Scientist: The target is a YdhG-like domain-containing protein from Hyphomicrobiales: MNKTVNDYITGLSGTPADVAKGLHGAILAAGGTKDSVKWGHPIYEAGGPVCLIKAAKDHVTLGFWRGADMLDLDPRLAKGGGKGDMAFIKVKALGEVDLAQMARLVARGIALNVEKGDPFKS

The starting nanobody is: EVQLVESGGGLVQPGGSLTLSCAASGFTFSENPMAWYRQAPGKKRELVAGIGSEGYTDYMDSVKGRFTISRDNAKNSVYLQMNSLRAEDTAVYYCAALVLTPPPGRYWGQGTLVTVSS

Predicted starting complex, target first:
């Protein structure tokens, strides 16, 4: 049985569960993504991967595949290593983020996939 | 420093088999997904197969039933068993990590060339 994103969130406890639920809602509110659990965590796709969430013990990581192209939009985005195409926001509590702003970041990620193509193919 | 080192590429005849290996270091291997990508001449790089920290796998359609991704967490290694090879499988194959623990990011190896030719 493949796990759904709702199954993933239901399996969490504490503050990370609340954060994951809130971020999931914001990502869906942006519209235009298909969500699934791949490789052990939620992934949201539109013309390729847009973003992911991954719960840890005391926080949830929100990652954007096109995040390096969005750094000017939110000072919380931290550019990832390696290829340097991703950027991440570490969220310890929902009060740390503006959920409407998170939805705007998702919308920008979708638009970037249209403009630049599927991140899995670059 | 995150390092991914591929090996096992080479020249093989159509219908043949090859095993690719990737040794990983510089991050908590067992907690992060791994993948193989490939890039054929004149083509965009594409995801071939992925494997999660708990062993869940996914494959592109054209390799399903022919390729198998696996991992050995004790050896910090990921493998791609390639069977029934075809000319269209000719490409540089890249080991990749989606690291969500410190240091987070998408990391690549240097690549290993697989040539399928008579």

Where does it sit?

Colleague: Its CDR3 lies against target W65, M86, F88 and the loop around G81, while CDR1 and the framework meet target W39. Numbering is sequential along each chain, not by antibody convention. All structures and outcomes here are computed predictions, untested by experiment.

Scientist: What does Y107A do?

Colleague: Binder Y107, in CDR3, rests on target G81 and G82. The variant scores below the start. Alanine holds no steady contact and the pose changes, suggesting that the ring helps position the binder.

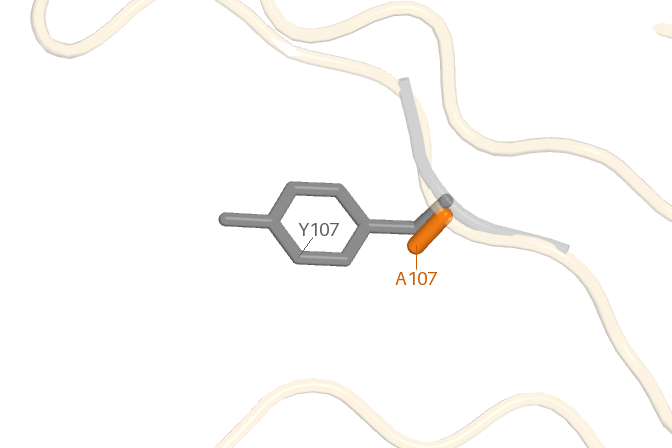
Y107A, with the old binder overlaid on the new pose, the old side chain gray and the new orange; target residues, blue in close-ups, are too distant to appear. These views use one predicted model apiece and draw its polar contacts as dashes; the description keeps to bonds found in a majority of the models.

Scientist: And Y56E/T57A, in CDR2?

Colleague: Y56 touches target N2, while T57 has no steady partner. The modelled interaction gets stronger, making this the current lead. E56 lies against target W39, A57 stays free, and binder R45 gains a backbone hydrogen bond with target S122. These contacts may help, but neither replacement is isolated.

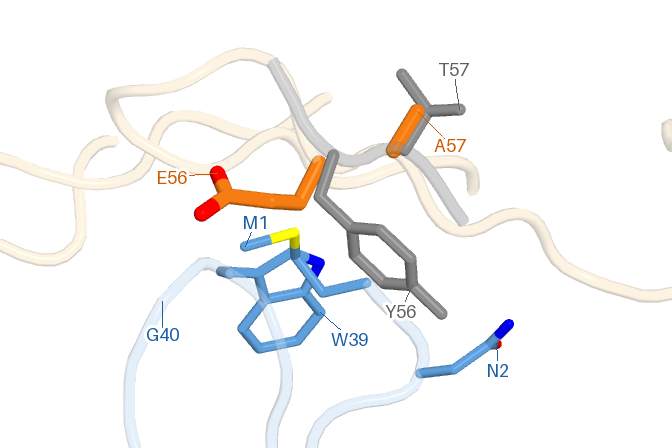
Y56E/T57A with target M1, N2, W39 and G40.

Scientist: What about adding E56D/P103N?

Colleague: E56 contacts target W39, and P103 in CDR3 has no lasting contact. This is a poorer predicted binder. D56 keeps W39 and hydrogen-bonds to its backbone, but binder R106 loses its bond to target P119. Removing proline might loosen CDR3.

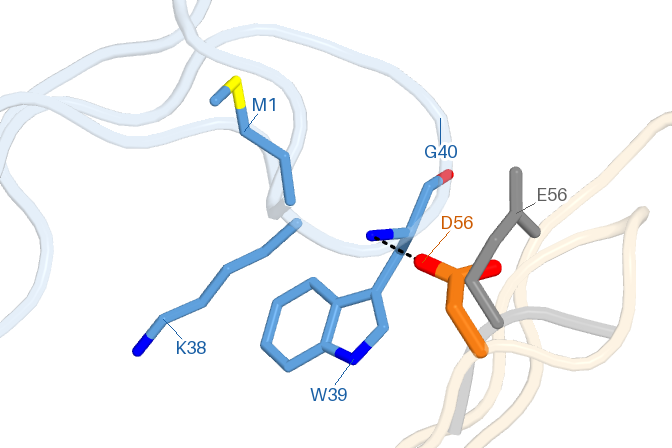
E56D with target M1, K38, W39 and G40.

Scientist: How does L98Q/G105Y fare?

Colleague: In CDR3, L98 sits against target W65 and M86, while G105 grazes G80, G81 and F88. The variant scores far below the current lead. No reliable pose emerges. Polarity in a hydrophobic patch or crowding by tyrosine could be responsible.

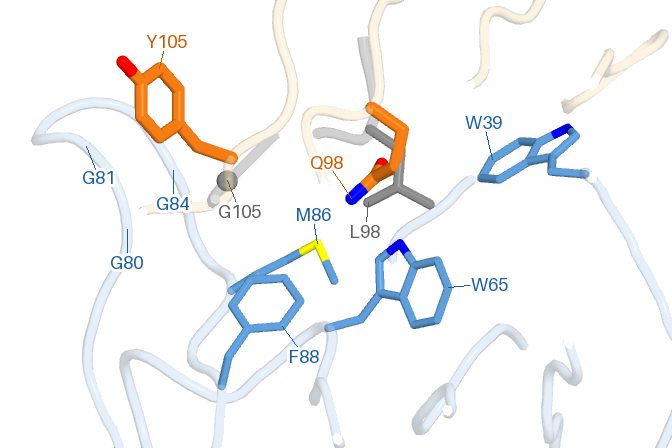
L98Q/G105Y with target W65, G80, G81, M86 and F88.

Scientist: And G52F/P104N?

Colleague: G52 in CDR2 skims target W39. P104 in CDR3 rests on target F88 and shares a backbone hydrogen bond with G81. The modelled interaction gets much weaker. N104 preserves both contacts and F52 meets W39, but framework backbone bonds to target F120 and S122 disappear. The added ring may displace the binder.

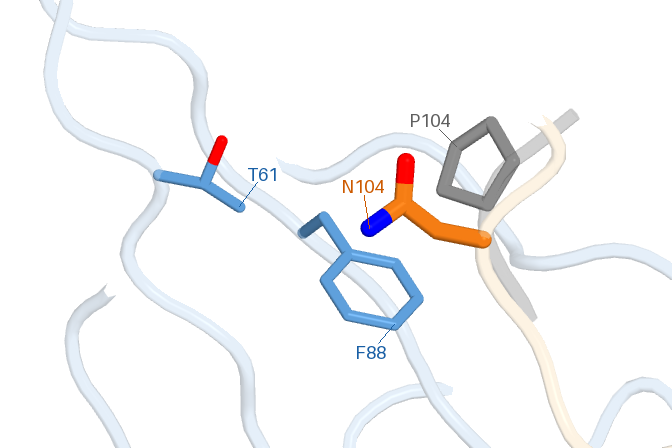
P104N with target T61 and F88.

Scientist: What happens with R106A/Y107N?

Colleague: R106 in CDR3 touches target W65 and M86, forms a salt bridge with D85, and bonds to the K83 and P119 backbones. Y107 covers target G81 and G82. The result is a far poorer predicted binder. A106 retains M86 and backbone bonding to the loop but loses the salt bridge, while N107 hardly reaches the glycines. As with Y107A, losing the ring probably contributes.

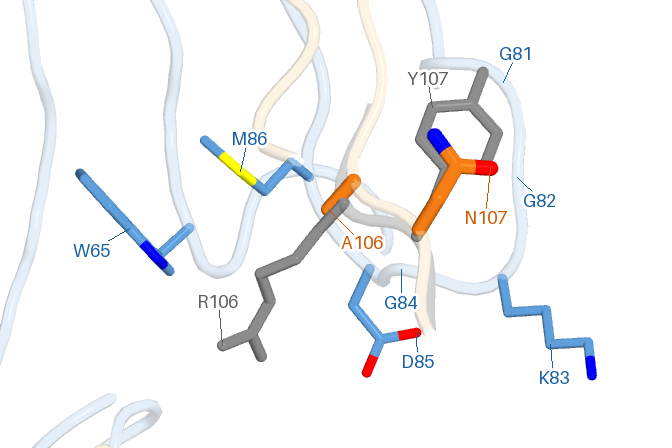
R106A/Y107N with target W65 and G81 through M86.

Scientist: And G50A/D58S, in CDR2?

Colleague: Both original residues brush target W39, and D58 also brushes K38. The pair scores far below the current lead. A50 presses on W39, S58 only grazes it, and the framework backbone bonds to target F120 and S122 vanish. Even a methyl group may crowd this spot.

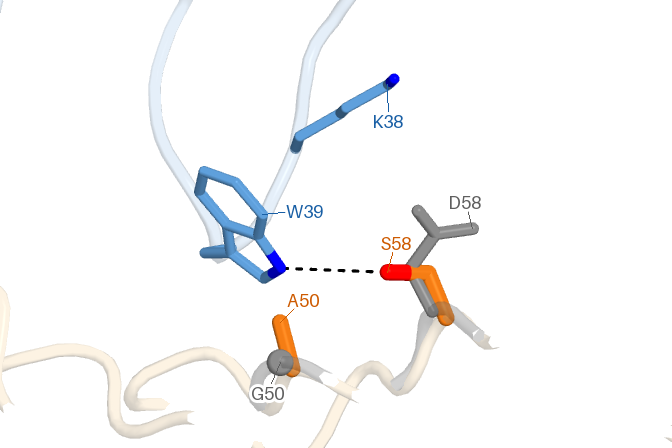
G50A/D58S with target K38 and W39.

Scientist: What about D58S alone?

Colleague: With only that aspartate near target K38 and W39 replaced, the modelled interaction gets weaker. Serine hydrogen-bonds to W39, but binder R45 loses target S122. Negative charge near K38 may be useful, and the pair's larger drop suggests G50A carries its own cost.

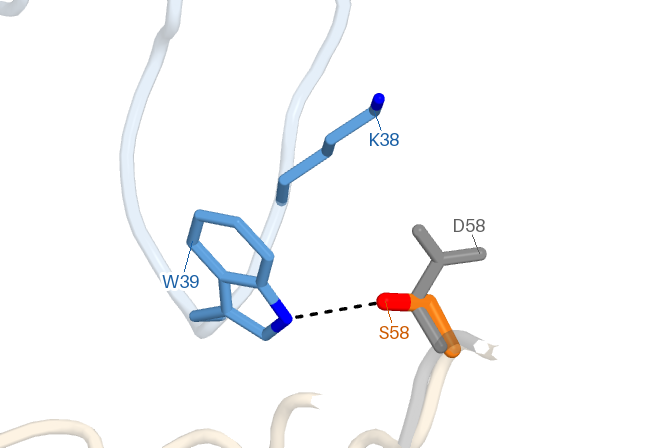
D58S with target K38 and W39.

Scientist: How does L100W compare?

Colleague: L100 in CDR3 nestles against target H41, L52 and K54. Tryptophan makes a poorer predicted binder. It keeps those partners, but binder L98 loses target W65, so the bulk may shift CDR3, outweighing contacts gained elsewhere.

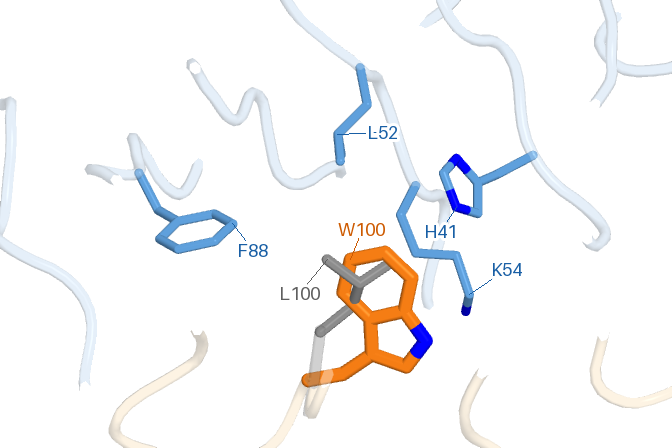
L100W with target H41, L52, K54 and F88.

Scientist: And G52V?

Colleague: This replaces a glycine that skims target W39. The variant scores far below the current lead and has no dependable pose. Branched valine may not fit, or the binder's backbone may need glycine's flexibility.

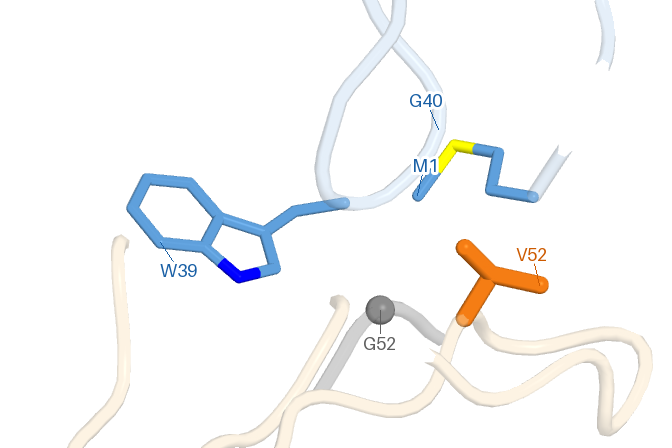
G52V with target M1, W39 and G40.

Scientist: What does P33V do?

Colleague: P33 in CDR1 leans on target W39. The modelled interaction gets stronger, and P33V joins Y56E/T57A in the current lead. Valine touches the same tryptophan, so the contacts don't explain the gain.

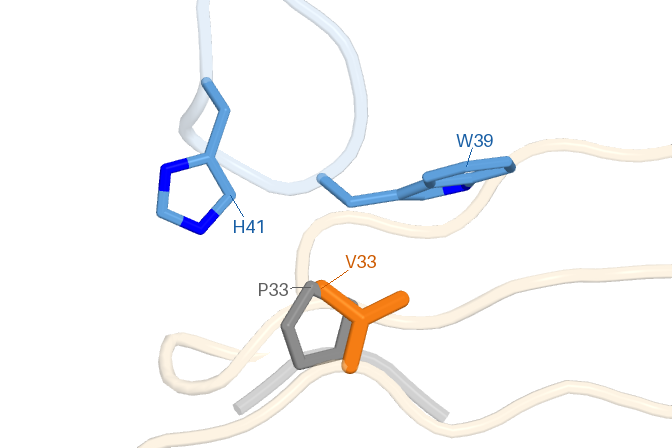
P33V with target W39 and H41.

Scientist: And E56Y/P104H?

Colleague: E56 touches target W39, and P104 meets target G81 and F88. The variant scores about level with the current lead, which stays. Y56 only brushes target M1 and W39, while H104 preserves proline's contacts. A bond made through the backbone may tolerate different side chains, though the two effects could also cancel.

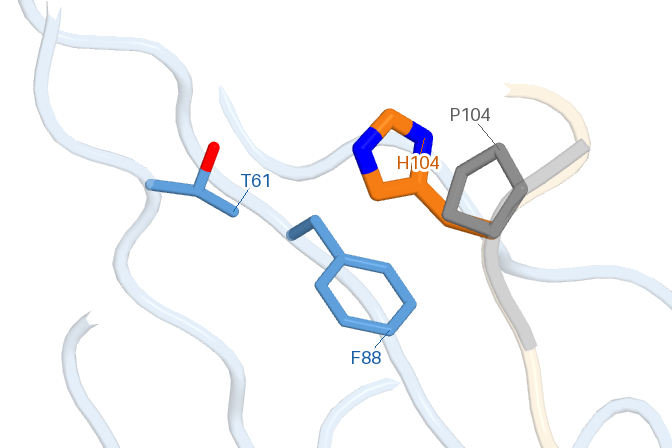
P104H with target T61 and F88.

Scientist: What about G52H/L100Y?

Colleague: G52 borders target W39, and L100 contacts target H41, L52, K54 and F88. This is a much poorer predicted binder. Y100 hydrogen-bonds to H41 but loses F88. H52 presses on target W39 and G40, while binder E56 loses W39 and L47 loses its backbone bond to target F120. Crowding at either position is plausible.

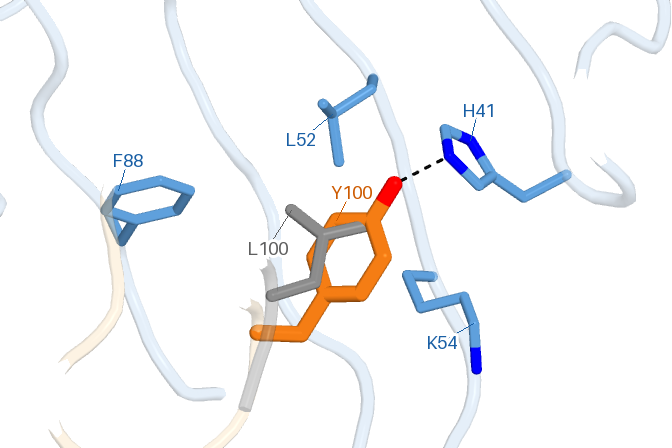
L100Y with target H41, L52, K54 and F88.

Scientist: And L98N?

Colleague: Without the leucine against target W65 and M86, the modelled interaction gets much weaker. Asparagine scarcely reaches W65, and binder R106 loses that contact. A polar amide seems ill suited to this greasy patch, consistent with the L98Q variant.

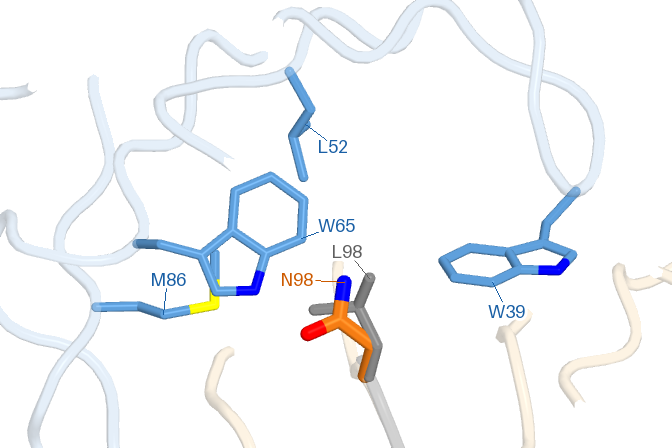
L98N with target W39, L52, W65 and M86.

Scientist: How does P103N/R106L fare?

Colleague: P103 has no steady partner, whereas R106 engages target W65, K83, D85, M86, P119 and S122. Predicted binding is essentially unchanged, so the current lead stays. N103 remains free. L106 touches target M86 and makes backbone bonds with G81, K83 and G84, perhaps offsetting the lost salt bridge. Binder L98 loses target W65.

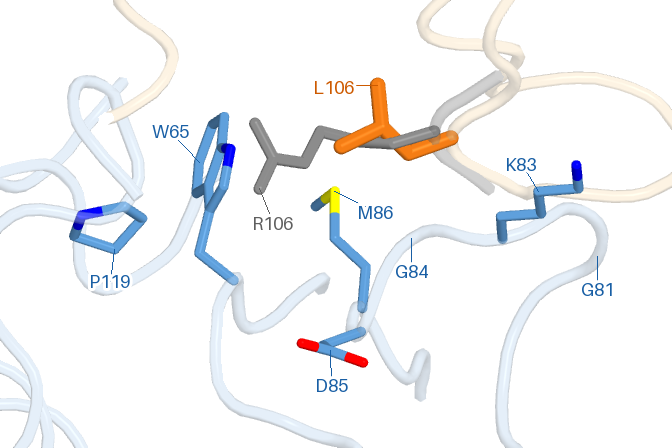
R106L with target W65, G81, K83, G84, D85 and M86.

Scientist: And R106L alone?

Colleague: The same arginine goes, with its bridge to target D85, but P103 stays. This variant scores above the current lead and replaces it. L106 rests on target M86 and shares a backbone bond with G84. Binder E46 gains target K121, and L98 keeps W65. Leucine may suit this hydrophobic patch, and the comparison suggests P103N cancels its benefit.

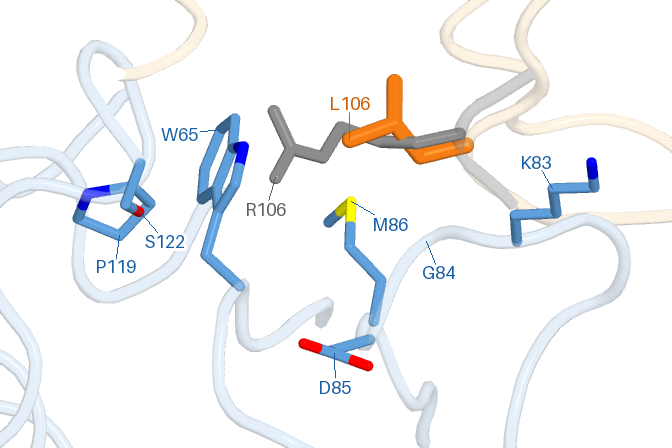
R106L with target W65, G84, D85, M86, P119 and S122.

Scientist: Which design is best overall?

Colleague: P33V/Y56E/T57A/R106L is a far better predicted binder than the start, with a confidently modelled interface: EVQLVESGGGLVQPGGSLTLSCAASGFTFSENVMAWYRQAPGKKRELVAGIGSEGEADYMDSVKGRFTISRDNAKNSVYLQMNSLRAEDTAVYYCAALVLTPPPGLYWGQGTLVTVSS

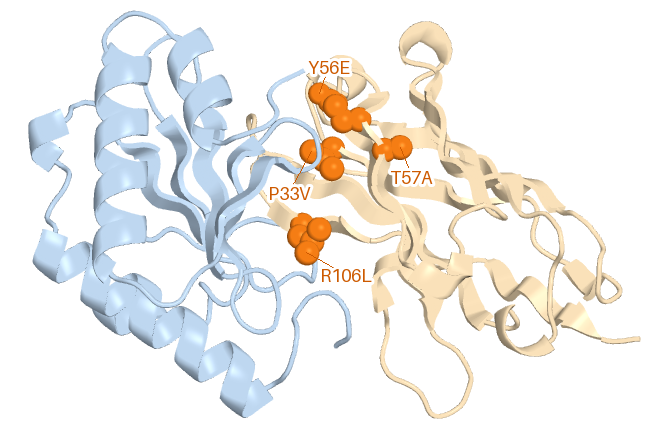
The final complex, with the target pale blue, the binder pale orange and the side chains that differ from the start as orange spheres.

Scientist: What does this target want from a binder?

Colleague: The predictions favor surrounding target W39 with binder V33, L47 and E56, the last introduced together with A57, and keeping acidic D58 near target K38. In CDR3 they favor leucines at 98, 100 and 106 against the target surface formed by L52, W65, M86 and F88. They also favor proline at 103 and tyrosine at 107, whose ring covers the target's glycine loop. Binder R45 and L47 hold the target's tail through backbone bonds.

They argue against enlarging binder G50 or G52, putting a polar amide at 98, or placing a large aromatic at 100. Fit appears to matter more than added contacts, since a variant can gain a hydrogen bond and score lower, or give up a salt bridge and score higher.